Substitutions in a minibinder designed against a Campylobacterales restriction endonuclease

The target was a restriction endonuclease from Campylobacterales, possibly a single domain of the enzyme. Its binding site spanned helices and loops bearing aromatic, aliphatic and charged side chains.

Target sequence: MIIYLQDMVDFLRENPVRLINDNDDGRINSATNENIVLDKLSTKFDINIPQVRCWYDFVMPLQNKLFVNVKISDLSNNSADNCSSKLGMGYALCGIENLPIHWEKFHQILANELKTGYDYYFLVVNKNNTSDCFWTSLKRIKTLTSNGNNLPFQCDWSQNRDFSSRSEIEATRYILKTYIESWDKKAKGYPFILKEMLVNNKIFDSE

Starting minibinder, 78 residues: GGDDMDFDEFMRRAAAATSLEEFLAILVQFVRSLNDDDDDGEGETDENVRENVLFLSRYYLARSPEFARLFFELAGRE

This is the structural model for those sequences.
Amino acid sequence: MIIYLQDMVDFLRENPVRLINDNDDGRINSATNENIVLDKLSTKFDINIPQVRCWYDFVMPLQNKLFVNVKISDLSNNSADNCSSKLGMGYALCGIENLPIHWEKFHQILANELKTGYDYYFLVVNKNNTSDCFWTSLKRIKTLTSNGNNLPFQCDWSQNRDFSSRSEIEATRYILKTYIESWDKKAKGYPFILKEMLVNNKIFDSE
Amino acid sequence: GGDDMDFDEFMRRAAAATSLEEFLAILVQFVRSLNDDDDDGEGETDENVRENVLFLSRYYLARSPEFARLFFELAGRE
């Protein structure tokens, strides 16, 4: 399964593509650059690209589906950037696709439906040099950055080329802790409800 | 920054509201600022925004005396 991600990284390293920065709106440039990378991957890999924008950029429809988000980043810039969508985190932690989410239900699911054996993957590509690329996953990222303005959290991709040594359970706790910290920064008091549920369900210690 | 609305910035704007309608409009803006991730396929429907406004209102009425005071004051004008 993860062999396919390494094969994609190796392929992009051997077959770099030119990305654009010619639109004033950075969101348009990012969407176009993601499509350039997806088109290149499609020449060699059997990937499923959703027709409508959603929480992942492509999926490998294997027995345990491999959901991947393509991140176009300036890897020479040591700054935190958007990491996972809320629904990507929900899949990584609970194994549930396309959660119909408002916060009360989303947080009930996070507290009550945690599962091992799922993850959410990233293909990270340097904006200025697509041969400089790597893969990672939400449970393998060493350092997440809580940020109330970018829920669930951010990540400095340039500082996360190496995998964390955390167990899956430790990774789950770290992800949830970082998400709660992001909420606390933005919406003072709200994380107490989710945190209380996680303690009651023995995901966190009752300190 | 003045770009993003955290709870303290929400309360500062809400304190200047002159009607319940204005207060609730600011609260909707606060809720929308929590859900501006374009990668999510869910969370931006009017129904989801309404549910999140109701949820946070219940929580802050119970946990924030200043929120409750502003809410009661503005609701009492109507």

Each trial modified the best design so far, called the template, and was compared with it. All structures, and all gains, losses and unchanged outcomes, were computed rather than measured.

Trial 1 made Y59E in binder helix 3, where Tyr59 lay against target Gly189, Tyr190 and Ile193 and hydrogen-bonded to the Gly189 backbone. Predicted affinity rose sharply, and the variant became the template. Glu59 contacted target Tyr190, Phe192 and Ile193 and hydrogen-bonded to the Phe192 backbone, while binder Arg63 also reached Phe192. A carboxylate may have suited the backbone amides there better than a bulky phenol.

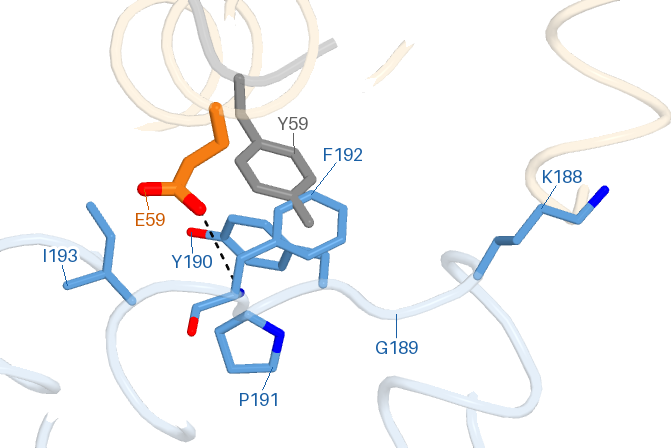
Y59E near target Tyr190, Phe192 and Ile193, with the old side chain in gray, the new one in orange and target residues in blue. These views use one predicted model apiece and draw its polar contacts as dashes; the text counts only contacts that most of the models share.

In trial 2, F55I replaced a helix 3 phenylalanine that rested on target Trp103, Glu104 and Tyr190. The variant came out far behind in the prediction. It could not be placed reliably on the target, so its contacts were unknown. A shorter, branched side chain probably could not cover the surface occupied by the ring.

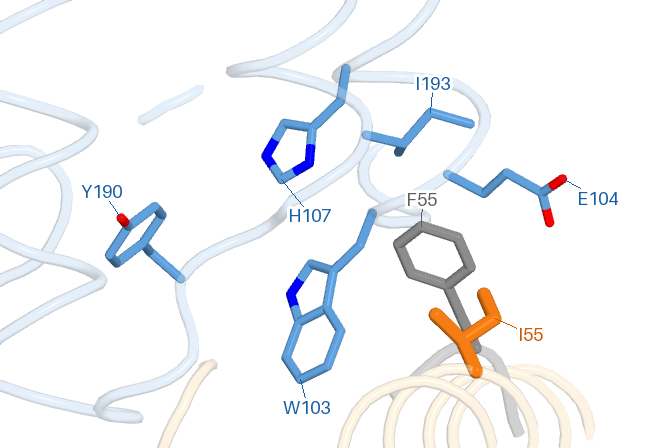
F55I beside target Trp103, Glu104 and Tyr190.

Trial 3, E59D, shortened the glutamate that touched target Tyr190, Phe192 and Ile193. The modelled interface deteriorated, and Glu59 stayed. Asp59 met only target Tyr190 and lacked the backbone hydrogen bond. Because the charge was unchanged, reach appeared to matter at this position.

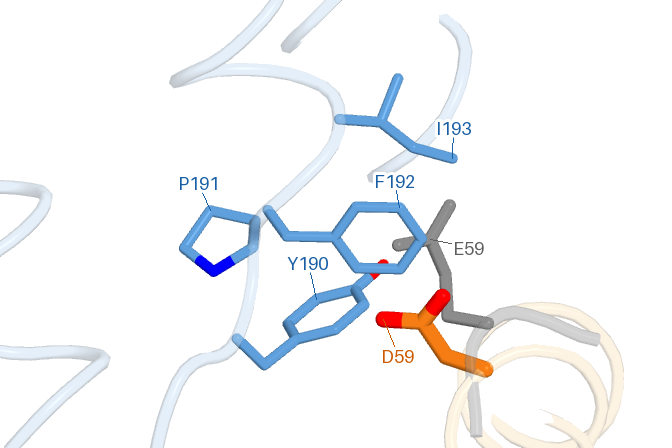
E59D with target Tyr190, Phe192 and Ile193.

Trial 4 introduced G2D near the binder's N-terminus, where the glycine had no persistent target contact. Predicted affinity was essentially unchanged, and the substitution was not kept. Asp2 likewise found no partner, although binder Asn48 lost contact with target Ile101.

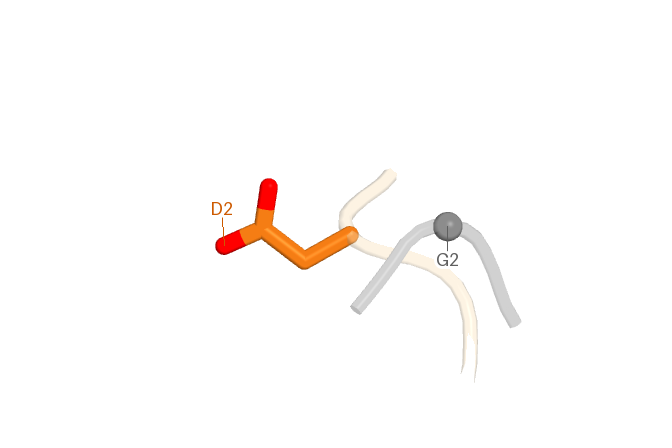
G2D, with no target residue close enough to draw.

In trial 5, E42L replaced a loop glutamate that did not steadily engage the target. The variant performed about as well as the template in silico and was set aside. Leu42 only grazed target Leu87 and Ile101, probably burying little surface. New salt bridges from binder Asp36 to target Lys86 and from binder Asp40 to target Arg53 brought no net advantage.

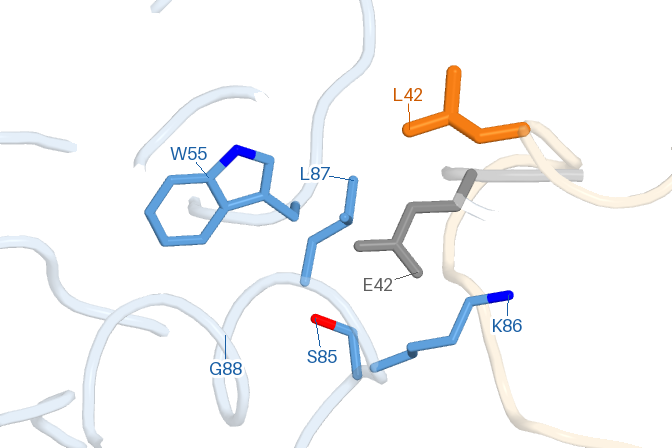
E42L near target Trp55, Lys86 and Leu87.

Trial 6, F55Y, added a hydroxyl to the ring lying against target Trp103, Glu104 and Tyr190. The prediction was about level, and Phe55 remained. Tyr55 kept all three partners, though binder Met5 lost its backbone hydrogen bond to target Lys186 and binder Leu34 parted from target Leu151. Together with F55I, this suggested that the aromatic ring was the important feature.

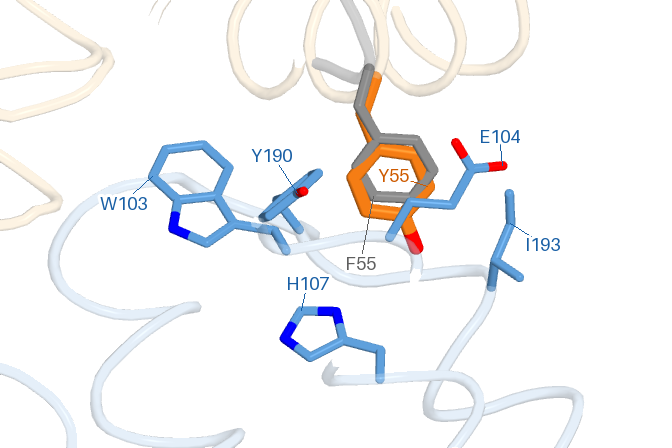
F55Y beside target Trp103, Glu104 and Tyr190.

Trial 7 made Y60I in helix 3, where the tyrosine hydrogen-bonded to the backbone of target Ala187 and touched Phe192. The variant was predicted to bind more tightly and was carried forward. Ile60 settled against target Tyr190, as did binder Phe7, and binder Glu59 reached target Pro191. Closer nonpolar packing around Tyr190 plausibly outweighed the lost hydrogen bond.

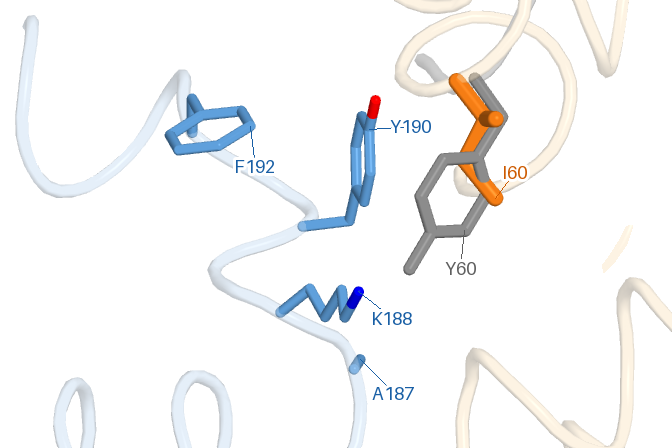
Y60I with target Ala187, Tyr190 and Phe192.

Trial 8 combined F7Y/S64N/F72N. Binder Phe7, in helix 1, shared a backbone hydrogen bond with target Lys186 and contacted Ala187, Lys188 and Tyr190. Binder Ser64, in a loop, brushed target Tyr190, while Phe72 in helix 4 had no stable target contact. Predicted affinity fell steeply. Tyr7 retained its partners except Tyr190, and the asparagines added none. Binder Leu34 lost target Leu151, while binder Asp39 gained a salt bridge to target Arg53. Removing Phe72 might have weakened the binder's core, but no substitution was tested alone.

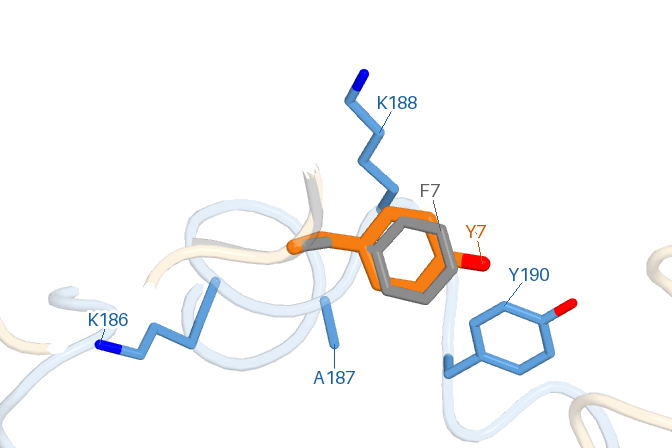
F7Y near target Lys186, Ala187, Lys188 and Tyr190.

In trial 9, I60Q put a polar amide in place of the isoleucine against target Tyr190. The modelled interface deteriorated markedly. Gln60 scarcely reached that ring, and binder Phe7 lost it too. Binder Phe55 exchanged target Pro191 for Tyr190, and binder Glu59 also left Pro191. This supported a preference for a compact hydrophobic residue at position 60.

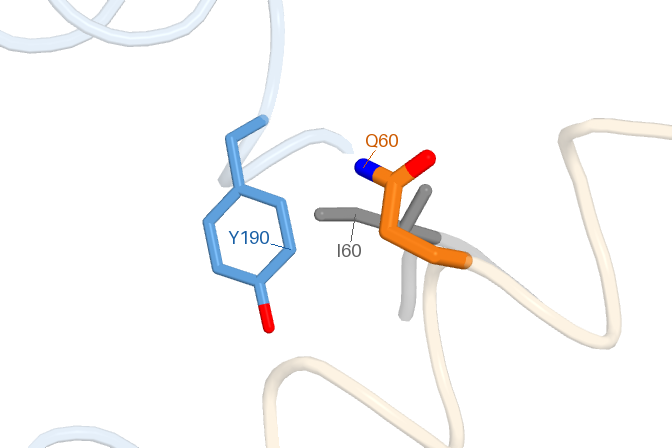
I60Q beside target Tyr190.

Trial 10 made L34Q in helix 2, where the leucine sat among target Trp103, Leu151, Trp183 and Lys186. The variant was predicted to bind much more weakly. Gln34 kept Trp103 and hydrogen-bonded to Lys186 but lost Leu151 and Trp183. Binder Met5 lost its bond to Lys186, and new contacts from binder Asp4 and Asp39 did not compensate. The largely nonpolar pocket probably offered too little to repay stripping water from an amide.

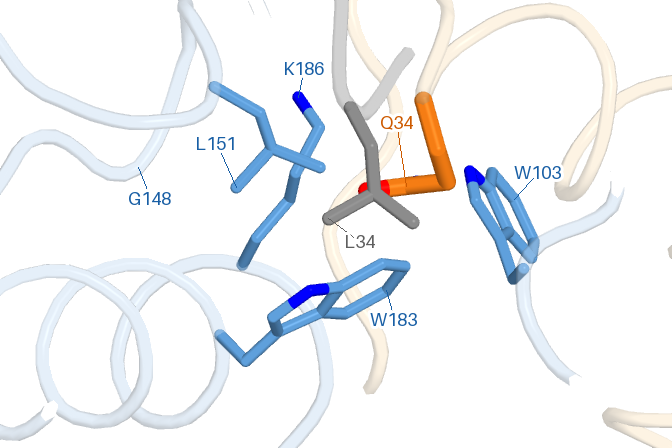
L34Q among target Trp103, Leu151, Trp183 and Lys186.

Trial 11 combined F7Y/E51L/A75K. Binder Phe7 engaged target Lys186, Ala187, Lys188 and Tyr190; Glu51 in helix 3 touched target His102; and Ala75 in helix 4 had no lasting target contact. The variant outperformed the template in silico, and all three substitutions were kept. Tyr7 and Leu51 had the same partners as their predecessors and Lys75 had none, so the contacts did not explain the gain. Leucine may have suited the histidine ring, but its contribution was not isolated. F7Y was evidently tolerable in this combination.

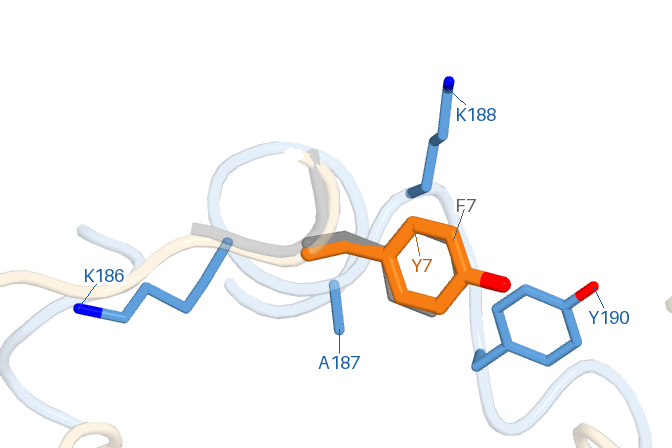
F7Y alongside target Lys186, Ala187, Lys188 and Tyr190.

Trial 12, G43E, replaced a loop glycine with no steady partner on the target. Predicted affinity fell. Glu43 had no partner either, leaving no explanation in the contacts. The already acidic binder loop may have needed glycine's flexibility or been strained by further negative charge.

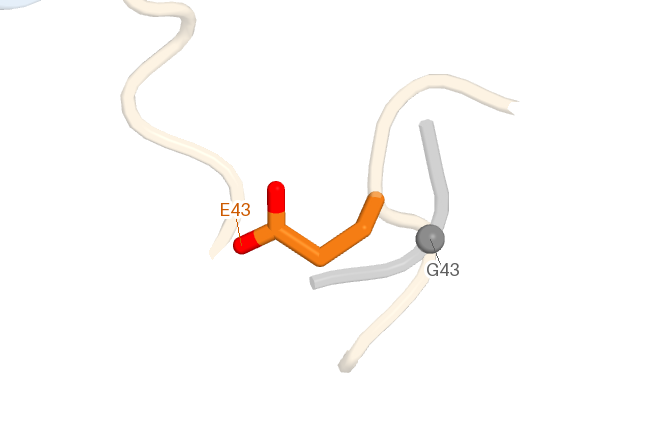
G43E, with no target residue near enough to show.

In trial 13, V28A trimmed a helix 2 valine that made no sustained target contact. The variant came out behind in the prediction. Ala28 also stayed off the target, but binder Leu56 lost target Tyr190, while binder Phe30 and Asn48 gained target Lys186 and Ile101, respectively. Altered packing within the binder may have shifted its helices.

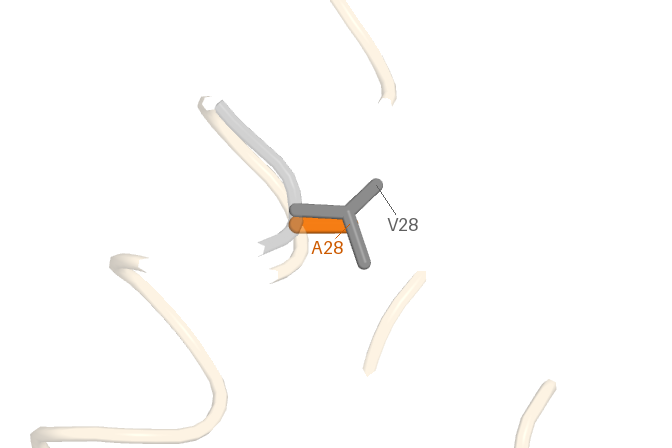
V28A, with no target residue within drawing range.

Trial 14 combined T18E/I60Y/S64N. Binder Thr18, in a loop, had no regular target contact, whereas Ile60 rested on target Tyr190 and Ser64 skimmed it. The variant underperformed severely in silico. No dependable binding geometry emerged, so contacts could not be assigned. Reversing Y60I probably contributed, and S64N had now appeared in two large losses, although never alone.

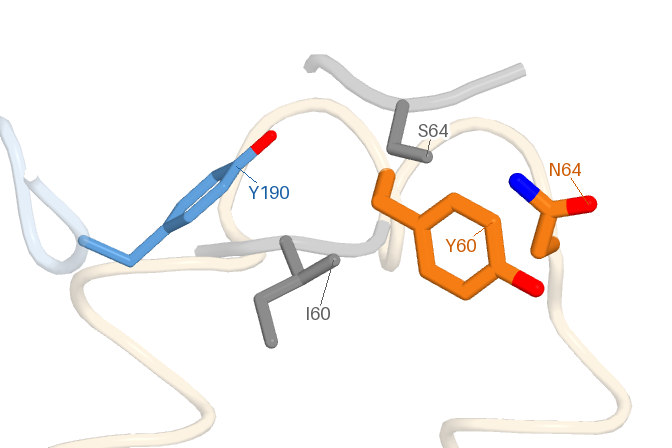
I60Y and S64N near target Tyr190, with the variant laid onto the template's pose.

Trial 15 made R63A in helix 3, where the arginine lay along target Tyr190 and Phe192 and formed a salt bridge with Glu196. Predicted affinity fell, and Arg63 was retained. Ala63 still touched both rings but could not pair with Glu196, the likely cause. Binder Asp6 and Phe55 also lost target Lys186 and Ile193, respectively.

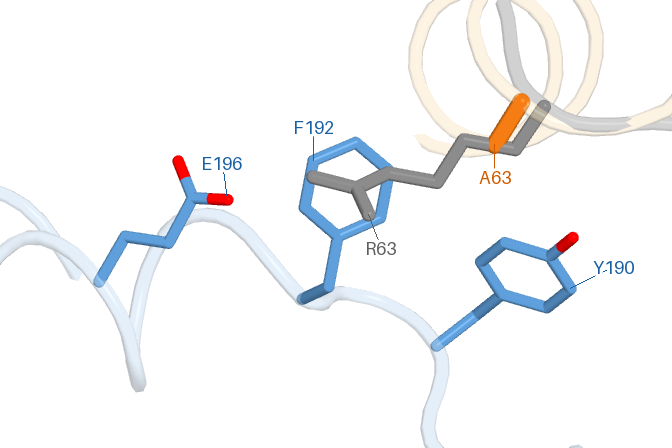
R63A with target Tyr190, Phe192 and Glu196.

The best design was that of trial 11, carrying F7Y/E51L/Y59E/Y60I/A75K. It came out far ahead of the starting design in the prediction, with a confidently modelled interface.

Final sequence: GGDDMDYDEFMRRAAAATSLEEFLAILVQFVRSLNDDDDDGEGETDENVRLNVLFLSREILARSPEFARLFFELKGRE

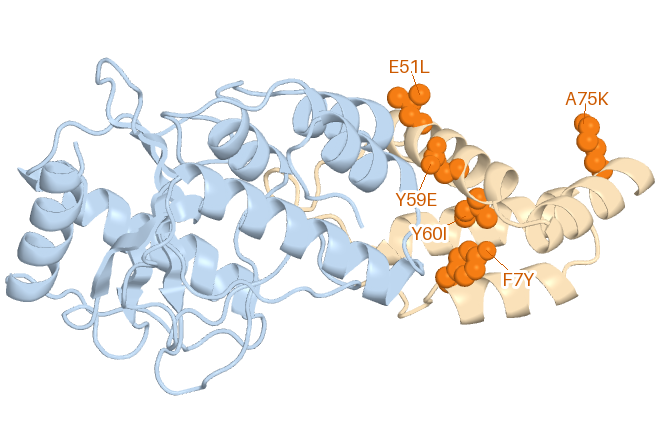
The final complex, with the target in pale blue, the binder in pale orange and side chains differing from the start as orange spheres.

Overall, the predictions favored nonpolar packing around target Trp103 and Tyr190. On the binder, this meant leucine at position 34, an aromatic ring at 55 and a compact hydrophobic residue such as isoleucine at 60. Binder Val31 and Leu56 added to this packing, while Tyr7 lay along target Lys186 to Tyr190 and Leu51 met target His102, although their individual contributions were not established.

Among polar residues, the predictions favored a glutamate at binder position 59, long enough to reach the target backbone at Phe192 or Ile193, and an arginine at 63 to pair with target Glu196. Binder Asp8 and Arg58 formed further, untested salt bridges with target Lys188 and Glu104, respectively. The predictions disfavored glutamine at binder positions 34 and 60, isoleucine at 55, tyrosine at 59 or 60, and shortening of residues 59 or 63. They also favored keeping binder Val28 and Gly43, even though neither steadily touched the target.